Target, a DUF4936 family protein from an unclassified Aquabacterium: MTTADAAPAKALFIYYKVDPAHAQAFENAVRQMQTALRQSHENLTARLWVRAEAKASAQTWMETYEHPDGVSVLLATLIELAAQDLPAGQIGDRHAEMFSNID

Starting binder, a 124-residue nanobody: QVQLVESGGGLVQAGGSLRLSCAASGFTVSTYTTAWFRRAPGKEREFVAAIRRKDGSTYYTDSVKGRFTISRDHAKNTVSLQMNSLRPEDTAVYYCARLDFFYIGGIPHLYLYWGQGTRVTVSA

Predicted structure:
């Protein structure tokens, strides 16, 4: 038995290709950014994922951001502004998408 | 002491222009990514424009592209927002913000440091 649903909290999903020559330095920078975001935003979950691929090719990475109250437009904007100062590592476009939890 | 002070707001007719200025003190404006946000009555702050510290590249929300221009002046240590072809929906308090990355006890923090805002009213 369920009541009428409230709008689900939105999560932010960001993916891009990574140049293997810069991957370690770039990973370190992304993890520092995510740590900083968690310190400034209580209860924020920030994670970094890689799609399984052959090691010799450029990898696809995904950043995920979740919060119990949803990721606000302001927080999503802050993340995208911070990402513009990341060191070299990304190849091509940075794709950012908001998803609602199906539950 | 770090400060951001906005100025240049006012009342203007639709189709008119205003130039907002953000005077920075306590830091060099080009060493930080700086942005303009706005808040209309009863709404959340929304992104307007940014200028990137790294290479000075600029970014705009879609509703202001082609009408607004963000720029910085190293000699005056300011960031400006030239607003042309103003519309009533541009009415808001405009805030300058600096993207801050800093450490407290070795732990990094990331947030926007805000100025006090300047009011822009665009009459029909």

The target site is mostly helical, spanning Gln32 to Ser40 and Leu74 to Asp85, with His41 in a loop. It combines hydrophobic residues (Ala36, Leu37, Leu74, Leu78, Leu81, Ala82) with polar ones (Gln32, Gln39, Ser40, Gln84, Asp85).

The nanobody's CDR3 loop initially reaches both stretches. CDR1 and CDR2 meet the end bearing target Gln84 and Asp85, while framework aromatics cover target Leu74, Thr77 and Leu81. Numbering is sequential along each chain, not by an antibody scheme.

All structures and outcomes here are computed rather than measured, and real binding may differ. Each step mutates the template, meaning the best nanobody so far.

## Step 1: positions 33 and 107

If Thr33Tyr and Ile107Lys are made, the nanobody is predicted to bind far worse. In CDR1, Thr33 hydrogen-bonds to target Asp85, whereas tyrosine reaches the backbone of target Leu81. In CDR3, Lys107 keeps isoleucine's contact with target Gln39. The pose shifts, and CDR3 loses packing on target Ala36 and Ala82, perhaps to accommodate the larger ring.

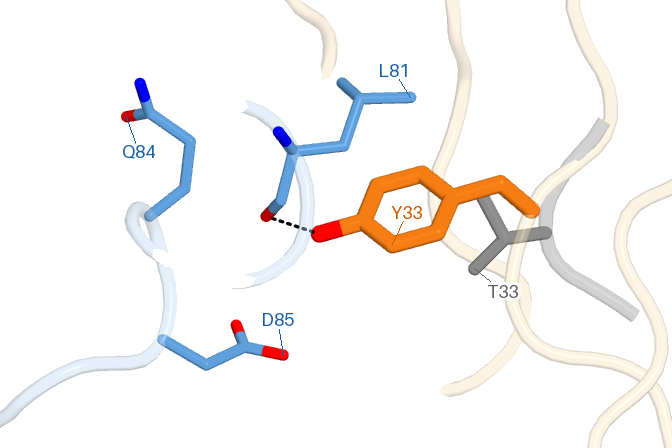
Thr33Tyr near target Leu81, Gln84 and Asp85, with the old binder laid onto the new pose (old side chain gray, new orange, target blue). Dashes in these pictures mark polar contacts in a single prediction; some don't hold up in repeat predictions, and the text doesn't count them.

## Step 2: positions 53 and 109

With Arg53Asn and His109Ser installed, the nanobody is expected to prove a far inferior binder. CDR2 gives up Arg53's salt bridge to target Asp85, and CDR3 gives up the ring resting on target Gln39. No reliable pose emerges, so either loss could be responsible.

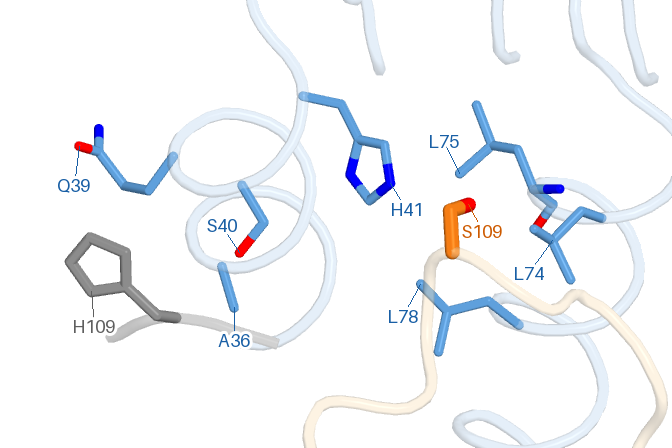
His109Ser laid onto the earlier pose, near target Gln39, Ser40 and Leu78.

## Step 3: positions 50 and 109

The Ala50Thr and His109Ser variant shows poorer predicted binding. In CDR2, position 50 trades a faint contact with target Leu81 for one with target Thr77. Ser109 leaves target Gln39 and only grazes target Leu78, suggesting that serine is too small to replace the ring. The pose shifts. Binder Arg52 gains a salt bridge to target Glu80, but hydrogen bonds to target Gln84 and Asp85 disappear.

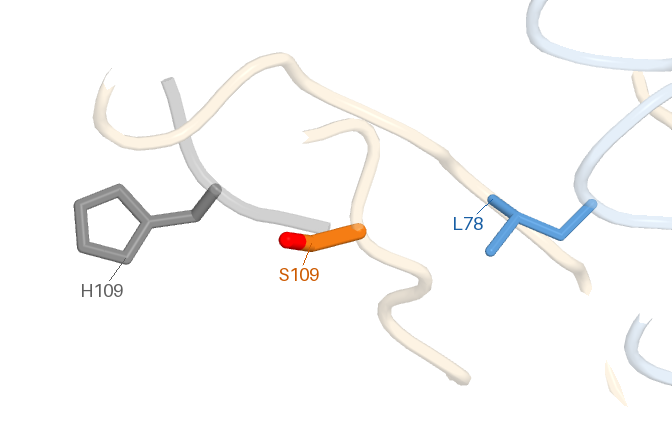
His109Ser beside target Leu78, with the old binder laid onto the new pose.

## Step 4: positions 101 and 111

For binding to the target, Phe101Tyr with Tyr111Asn is computed to be beneficial. Both lie in CDR3. Tyr101 keeps the ring against target Ala36 and adds a hydrogen bond to the backbone of target Met33. Position 111 stays marginal, near target Ser40 and Leu78. Elsewhere, the backbone of binder Leu110 gains a hydrogen bond to target His41, while binder Thr33 loses its bond to target Asp85. The added hydroxyl is a plausible cause, though not tested alone. This variant becomes the template.

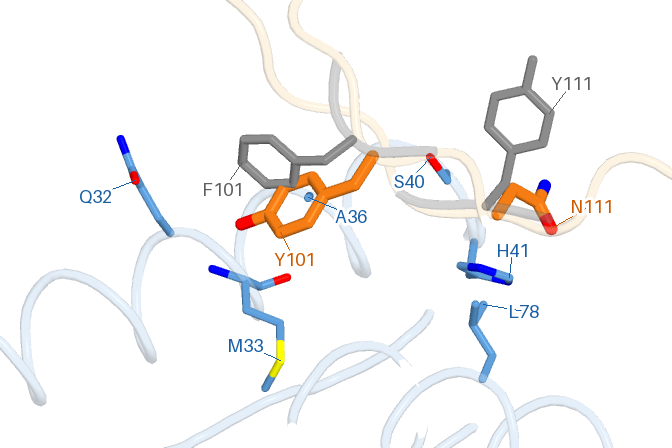
Phe101Tyr and Tyr111Asn with target Met33, Ala36, Ser40 and His41.

## Step 5: positions 59 and 108

For the Tyr59Phe and Pro108Leu variant, predicted binding deteriorates sharply. In CDR2, Tyr59 rests on target Gln84, but phenylalanine finds no lasting partner. In CDR3, Pro108 lies against target Thr35 and Ala36. Leucine instead reaches target Ala36, Leu37, Leu78 and Ala82 in a different pose. Binder Leu110 fills that patch in the template, so the new leucine may compete for it.

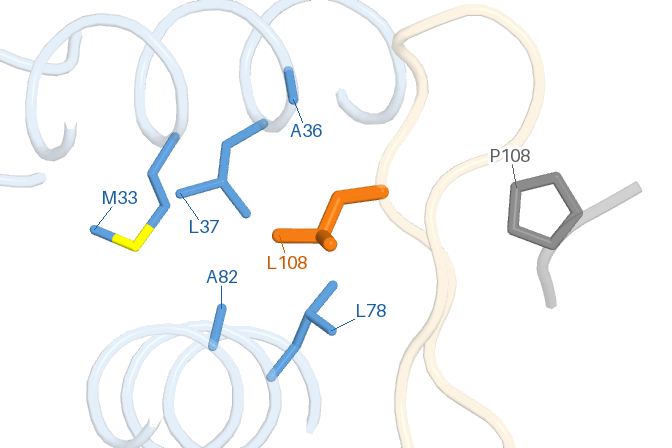
Pro108Leu among target Ala36, Leu37, Leu78 and Ala82, with the old binder laid onto the new pose.

## Step 6: positions 33 and 110

If Thr33Arg and Leu110Met are made, the nanobody is expected to bind much worse. Where Thr33 only brushes target Asp85, arginine forms a salt bridge and also hydrogen-bonds to target Leu81 and Gln84. Met110 keeps leucine's hydrophobic partners and adds target Met33, but drops the bond to target His41. Binder Leu99 also comes off target Leu81. The contacts look richer overall and do not explain so large a decline.

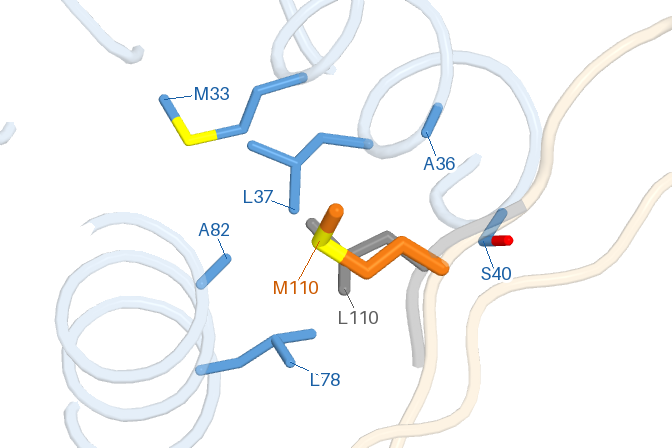
Leu110Met among target Met33, Ala36, Leu37, Leu78 and Ala82.

## Step 7: positions 108 and 110

With Pro108Ile and Leu110Tyr installed, the nanobody is modelled as a far inferior binder. Tyr110 leaves target Ala36, Leu37 and Ala82 and lies against target His41, Leu78 and Leu81. Ile108 takes over part of the vacated patch and the backbone bond to target Ser40. In the shifted pose, binder Tyr101 leaves target Ala36 for Asp85, binder Arg52 loses its salt bridge to that aspartate, and binder Tyr103 releases target Gln32. Tyrosine may be too bulky for leucine's place.

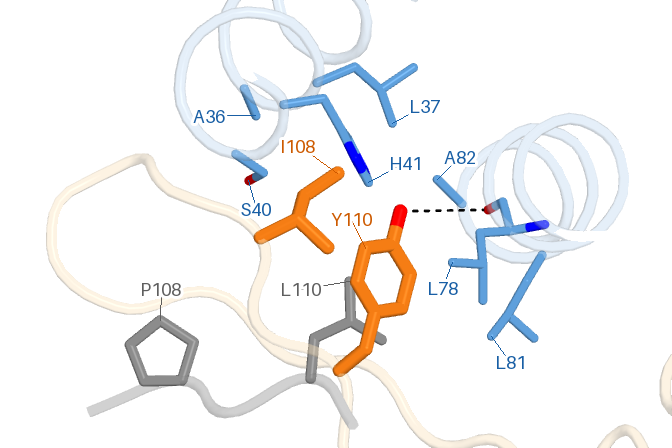
Leu110Tyr and Pro108Ile near target Ala36, Leu37, His41 and Leu78, with the old binder laid onto the new pose.

## Step 8: positions 33 and 108

The Thr33His and Pro108Gly variant shows much poorer computed binding. It cannot be placed reliably, so its contacts are unknown. Histidine adds bulk near target Asp85, while glycine removes the ring that meets target Thr35 and Ala36. Proline restricts a backbone and glycine frees it, so CDR3 may lose its shape.

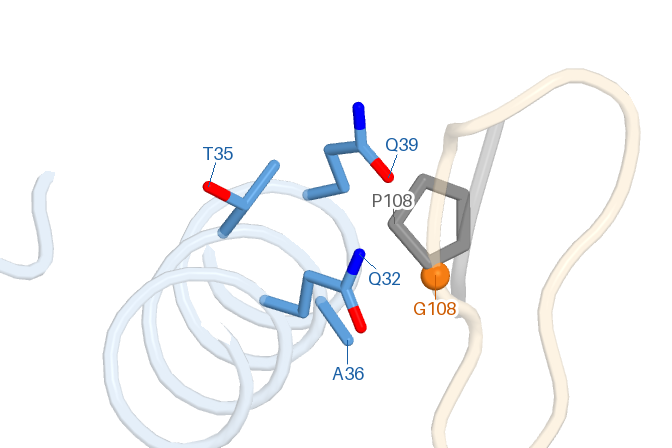
Pro108Gly with target Gln32, Thr35, Ala36 and Gln39.

## Step 9: positions 100 and 109

For binding to the target, Asp100Asn with His109Tyr is predicted to be beneficial. Position 100 in CDR3 has no stable target contact before or after. Tyr109 rests on target Gln39 as histidine does, and binder Leu110 loses its bond to target His41. These contacts leave the gain unexplained, though a broader ring or the removal of a negative charge could help. Both mutations enter the template.

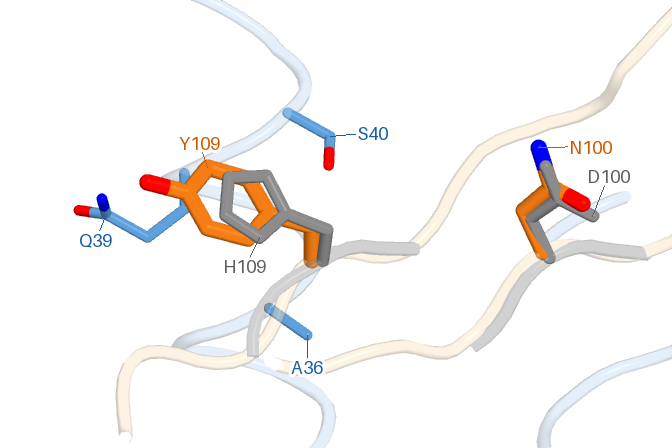
His109Tyr and Asp100Asn with target Ala36, Gln39 and Ser40.

## Step 10: positions 109 and 111

For the Tyr109Ser and Asn111Tyr variant, modelled binding deteriorates. Ser109 merely skims target Ala36, Gln39 and Ser40, giving up tyrosine's packing on the glutamine. Position 111 remains peripheral. As in step 3, serine appears too short to cover target Gln39.

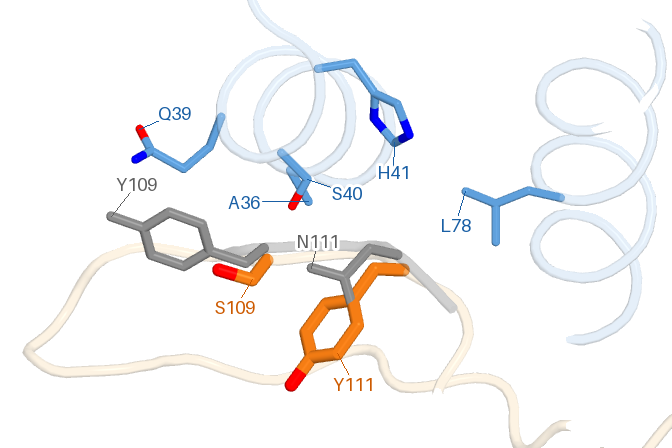
Tyr109Ser and Asn111Tyr with target Gln39, Ser40 and Leu78.

## Step 11: positions 33 and 111

If Thr33Pro and Asn111Tyr are made, the nanobody is predicted to bind far worse. Both positions make only glancing contacts before and after, yet binder Tyr101 and Leu110 lose hydrogen bonds to the backbones of target Met33 and Ala36, respectively. Proline lacks an amide hydrogen and might distort CDR1, disturbing CDR3 indirectly.

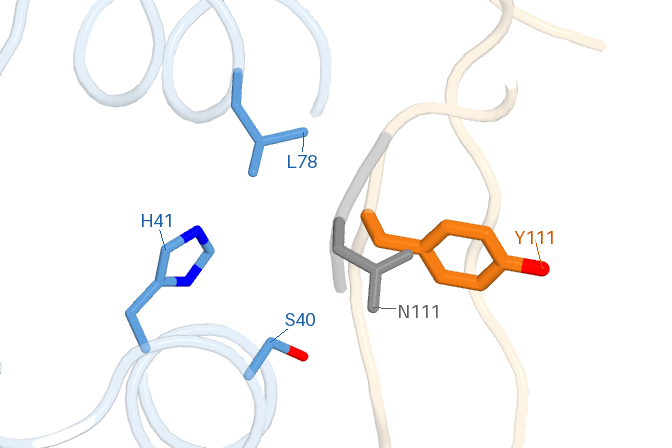
Asn111Tyr near target Ser40, His41 and Leu78.

## Step 12: positions 34 and 111

With Thr34Ile and Asn111Tyr installed, the nanobody is expected to prove a superior binder. Neither side chain at CDR1 position 34 holds a target contact, and Tyr111, like asparagine, only grazes target Ser40 and Leu78. The interface offers no explanation, although isoleucine might improve packing within the nanobody. The template takes both mutations, restoring the original Tyr111.

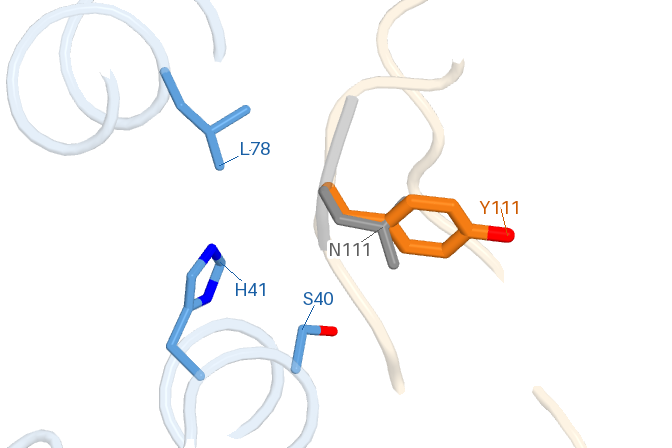
Asn111Tyr with target Ser40, His41 and Leu78.

## Step 13: positions 52 and 110

The Arg52Asn and Leu110Asp variant shows far poorer predicted binding. In the template, Arg52 of CDR2 hydrogen-bonds to the backbone of target Gln84 and pairs with target Asp85. Asparagine has neither its reach nor its charge. Asp110 would bury a carboxylate against target Leu37 and Leu78. Either change could be costly, and no dependable pose is found.

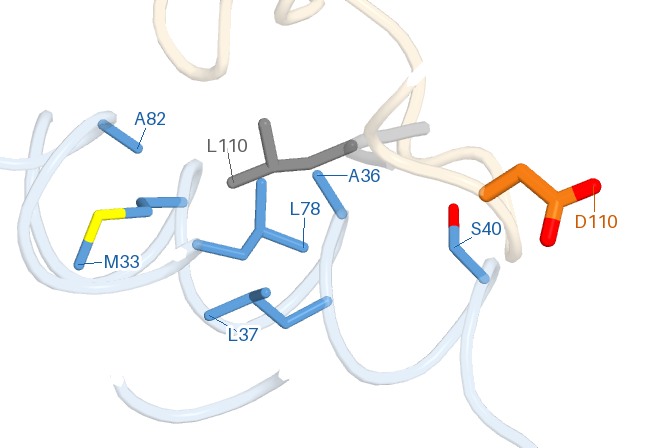
Leu110Asp laid onto the earlier pose, among target Ala36, Leu37, Leu78 and Ala82.

## Step 14: positions 110 and 112

For binding to the target, Leu110Tyr with Leu112Ile is computed to be very harmful. Both CDR3 leucines lie against target Leu78 in the template, and the variant has no trustworthy placement. Tyrosine may again crowd the hydrophobic patch, but isoleucine's branching near the backbone could also matter.

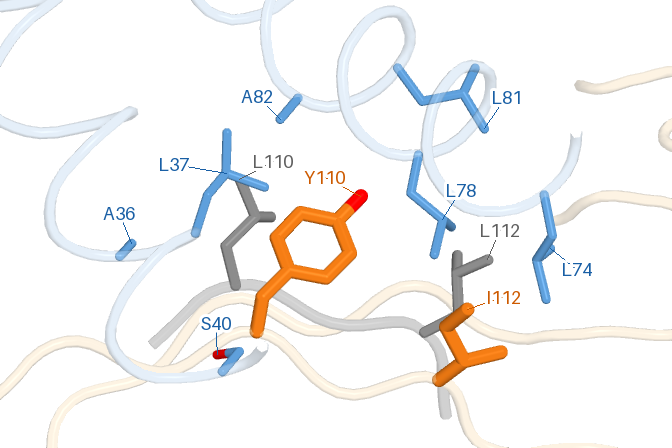
Leu110Tyr and Leu112Ile with target Leu37, Leu74, Leu78 and Leu81.

## Step 15: positions 35 and 103

For the Ala35Val and Tyr103Lys variant, predicted binding stays about the same. In CDR1, Val35 turns alanine's light touch on target Leu81 into packing. In CDR3, Lys103 loses tyrosine's hydrogen bond to target Gln32, which binder Pro108 now contacts. Gains and losses may cancel, or each may be minor. Neither mutation is kept.

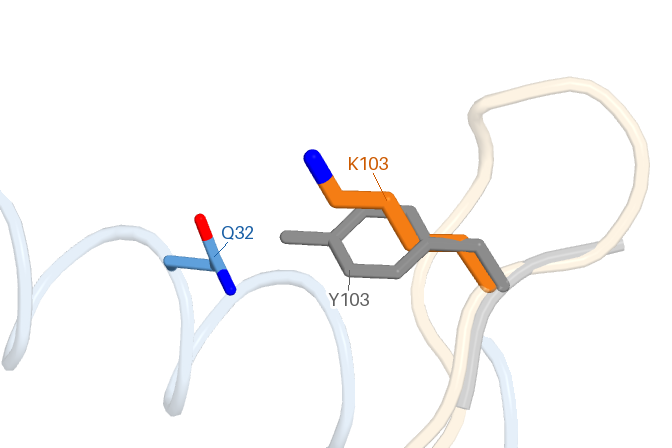
Tyr103Lys beside target Gln32.

## Step 16: positions 59 and 108

If Tyr59His and Pro108Asn are made, the nanobody is expected to bind worse. His59 still meets target Gln84, but without tyrosine's hydrogen bond. Asn108 keeps target Ala36, leaves target Thr35 and gains a backbone bond to target Gln39. Binder Tyr103 and Leu110 lose hydrogen bonds to target Gln32 and Ala36, and binder Tyr109 comes off target Gln39, again suggesting that proline organizes the loop.

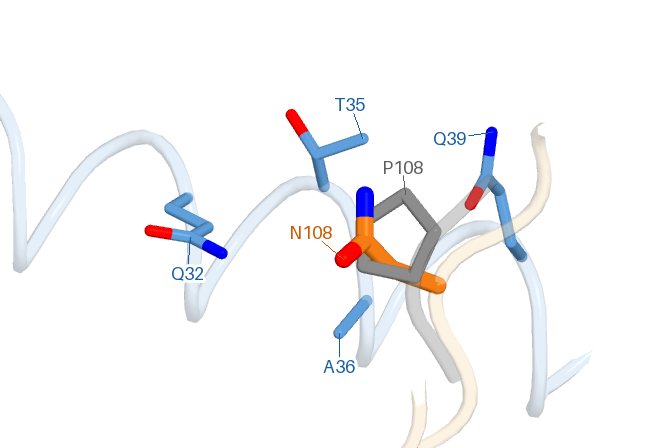
Pro108Asn with target Gln32, Thr35, Ala36 and Gln39.

## Final design

The best design is the step 12 template, carrying Thr34Ile, Asp100Asn, Phe101Tyr and His109Tyr. It has a confidently modelled interface and is predicted to bind far better than the starting nanobody.

Final sequence: QVQLVESGGGLVQAGGSLRLSCAASGFTVSTYTIAWFRRAPGKEREFVAAIRRKDGSTYYTDSVKGRFTISRDHAKNTVSLQMNSLRPEDTAVYYCARLNYFYIGGIPYLYLYWGQGTRVTVSA

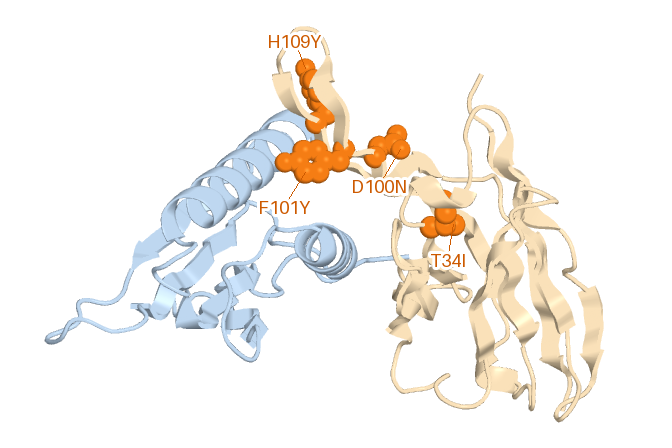
The final complex, with the target pale blue, the binder pale orange and side chains that differ from the start as orange spheres.

## What the target wants

Every step pairs its mutations, so preferences at single positions are inferences. The predictions favor a leucine at binder position 110, filling the patch of target Ala36, Leu37, Leu78 and Ala82 while its backbone bonds to target Ala36 and Ser40. Around it, they favor a rigid Pro108, an aromatic ring at 109 against target Gln39, and Tyr101 reaching the backbone of target Met33.

At the polar end, they favor long, positive Arg52 and Arg53 beside target Asp85, and Tyr59 on target Gln84. Binder Phe37, Phe47, Leu99, Leu112 and Trp114 cover the leucine-rich helix, though of these only Leu112 is varied.

The predictions disfavor variants that replace binder Thr33, Pro108 or Leu110, shrink position 109 to serine, or swap either arginine for asparagine, even when the new side chains add contacts.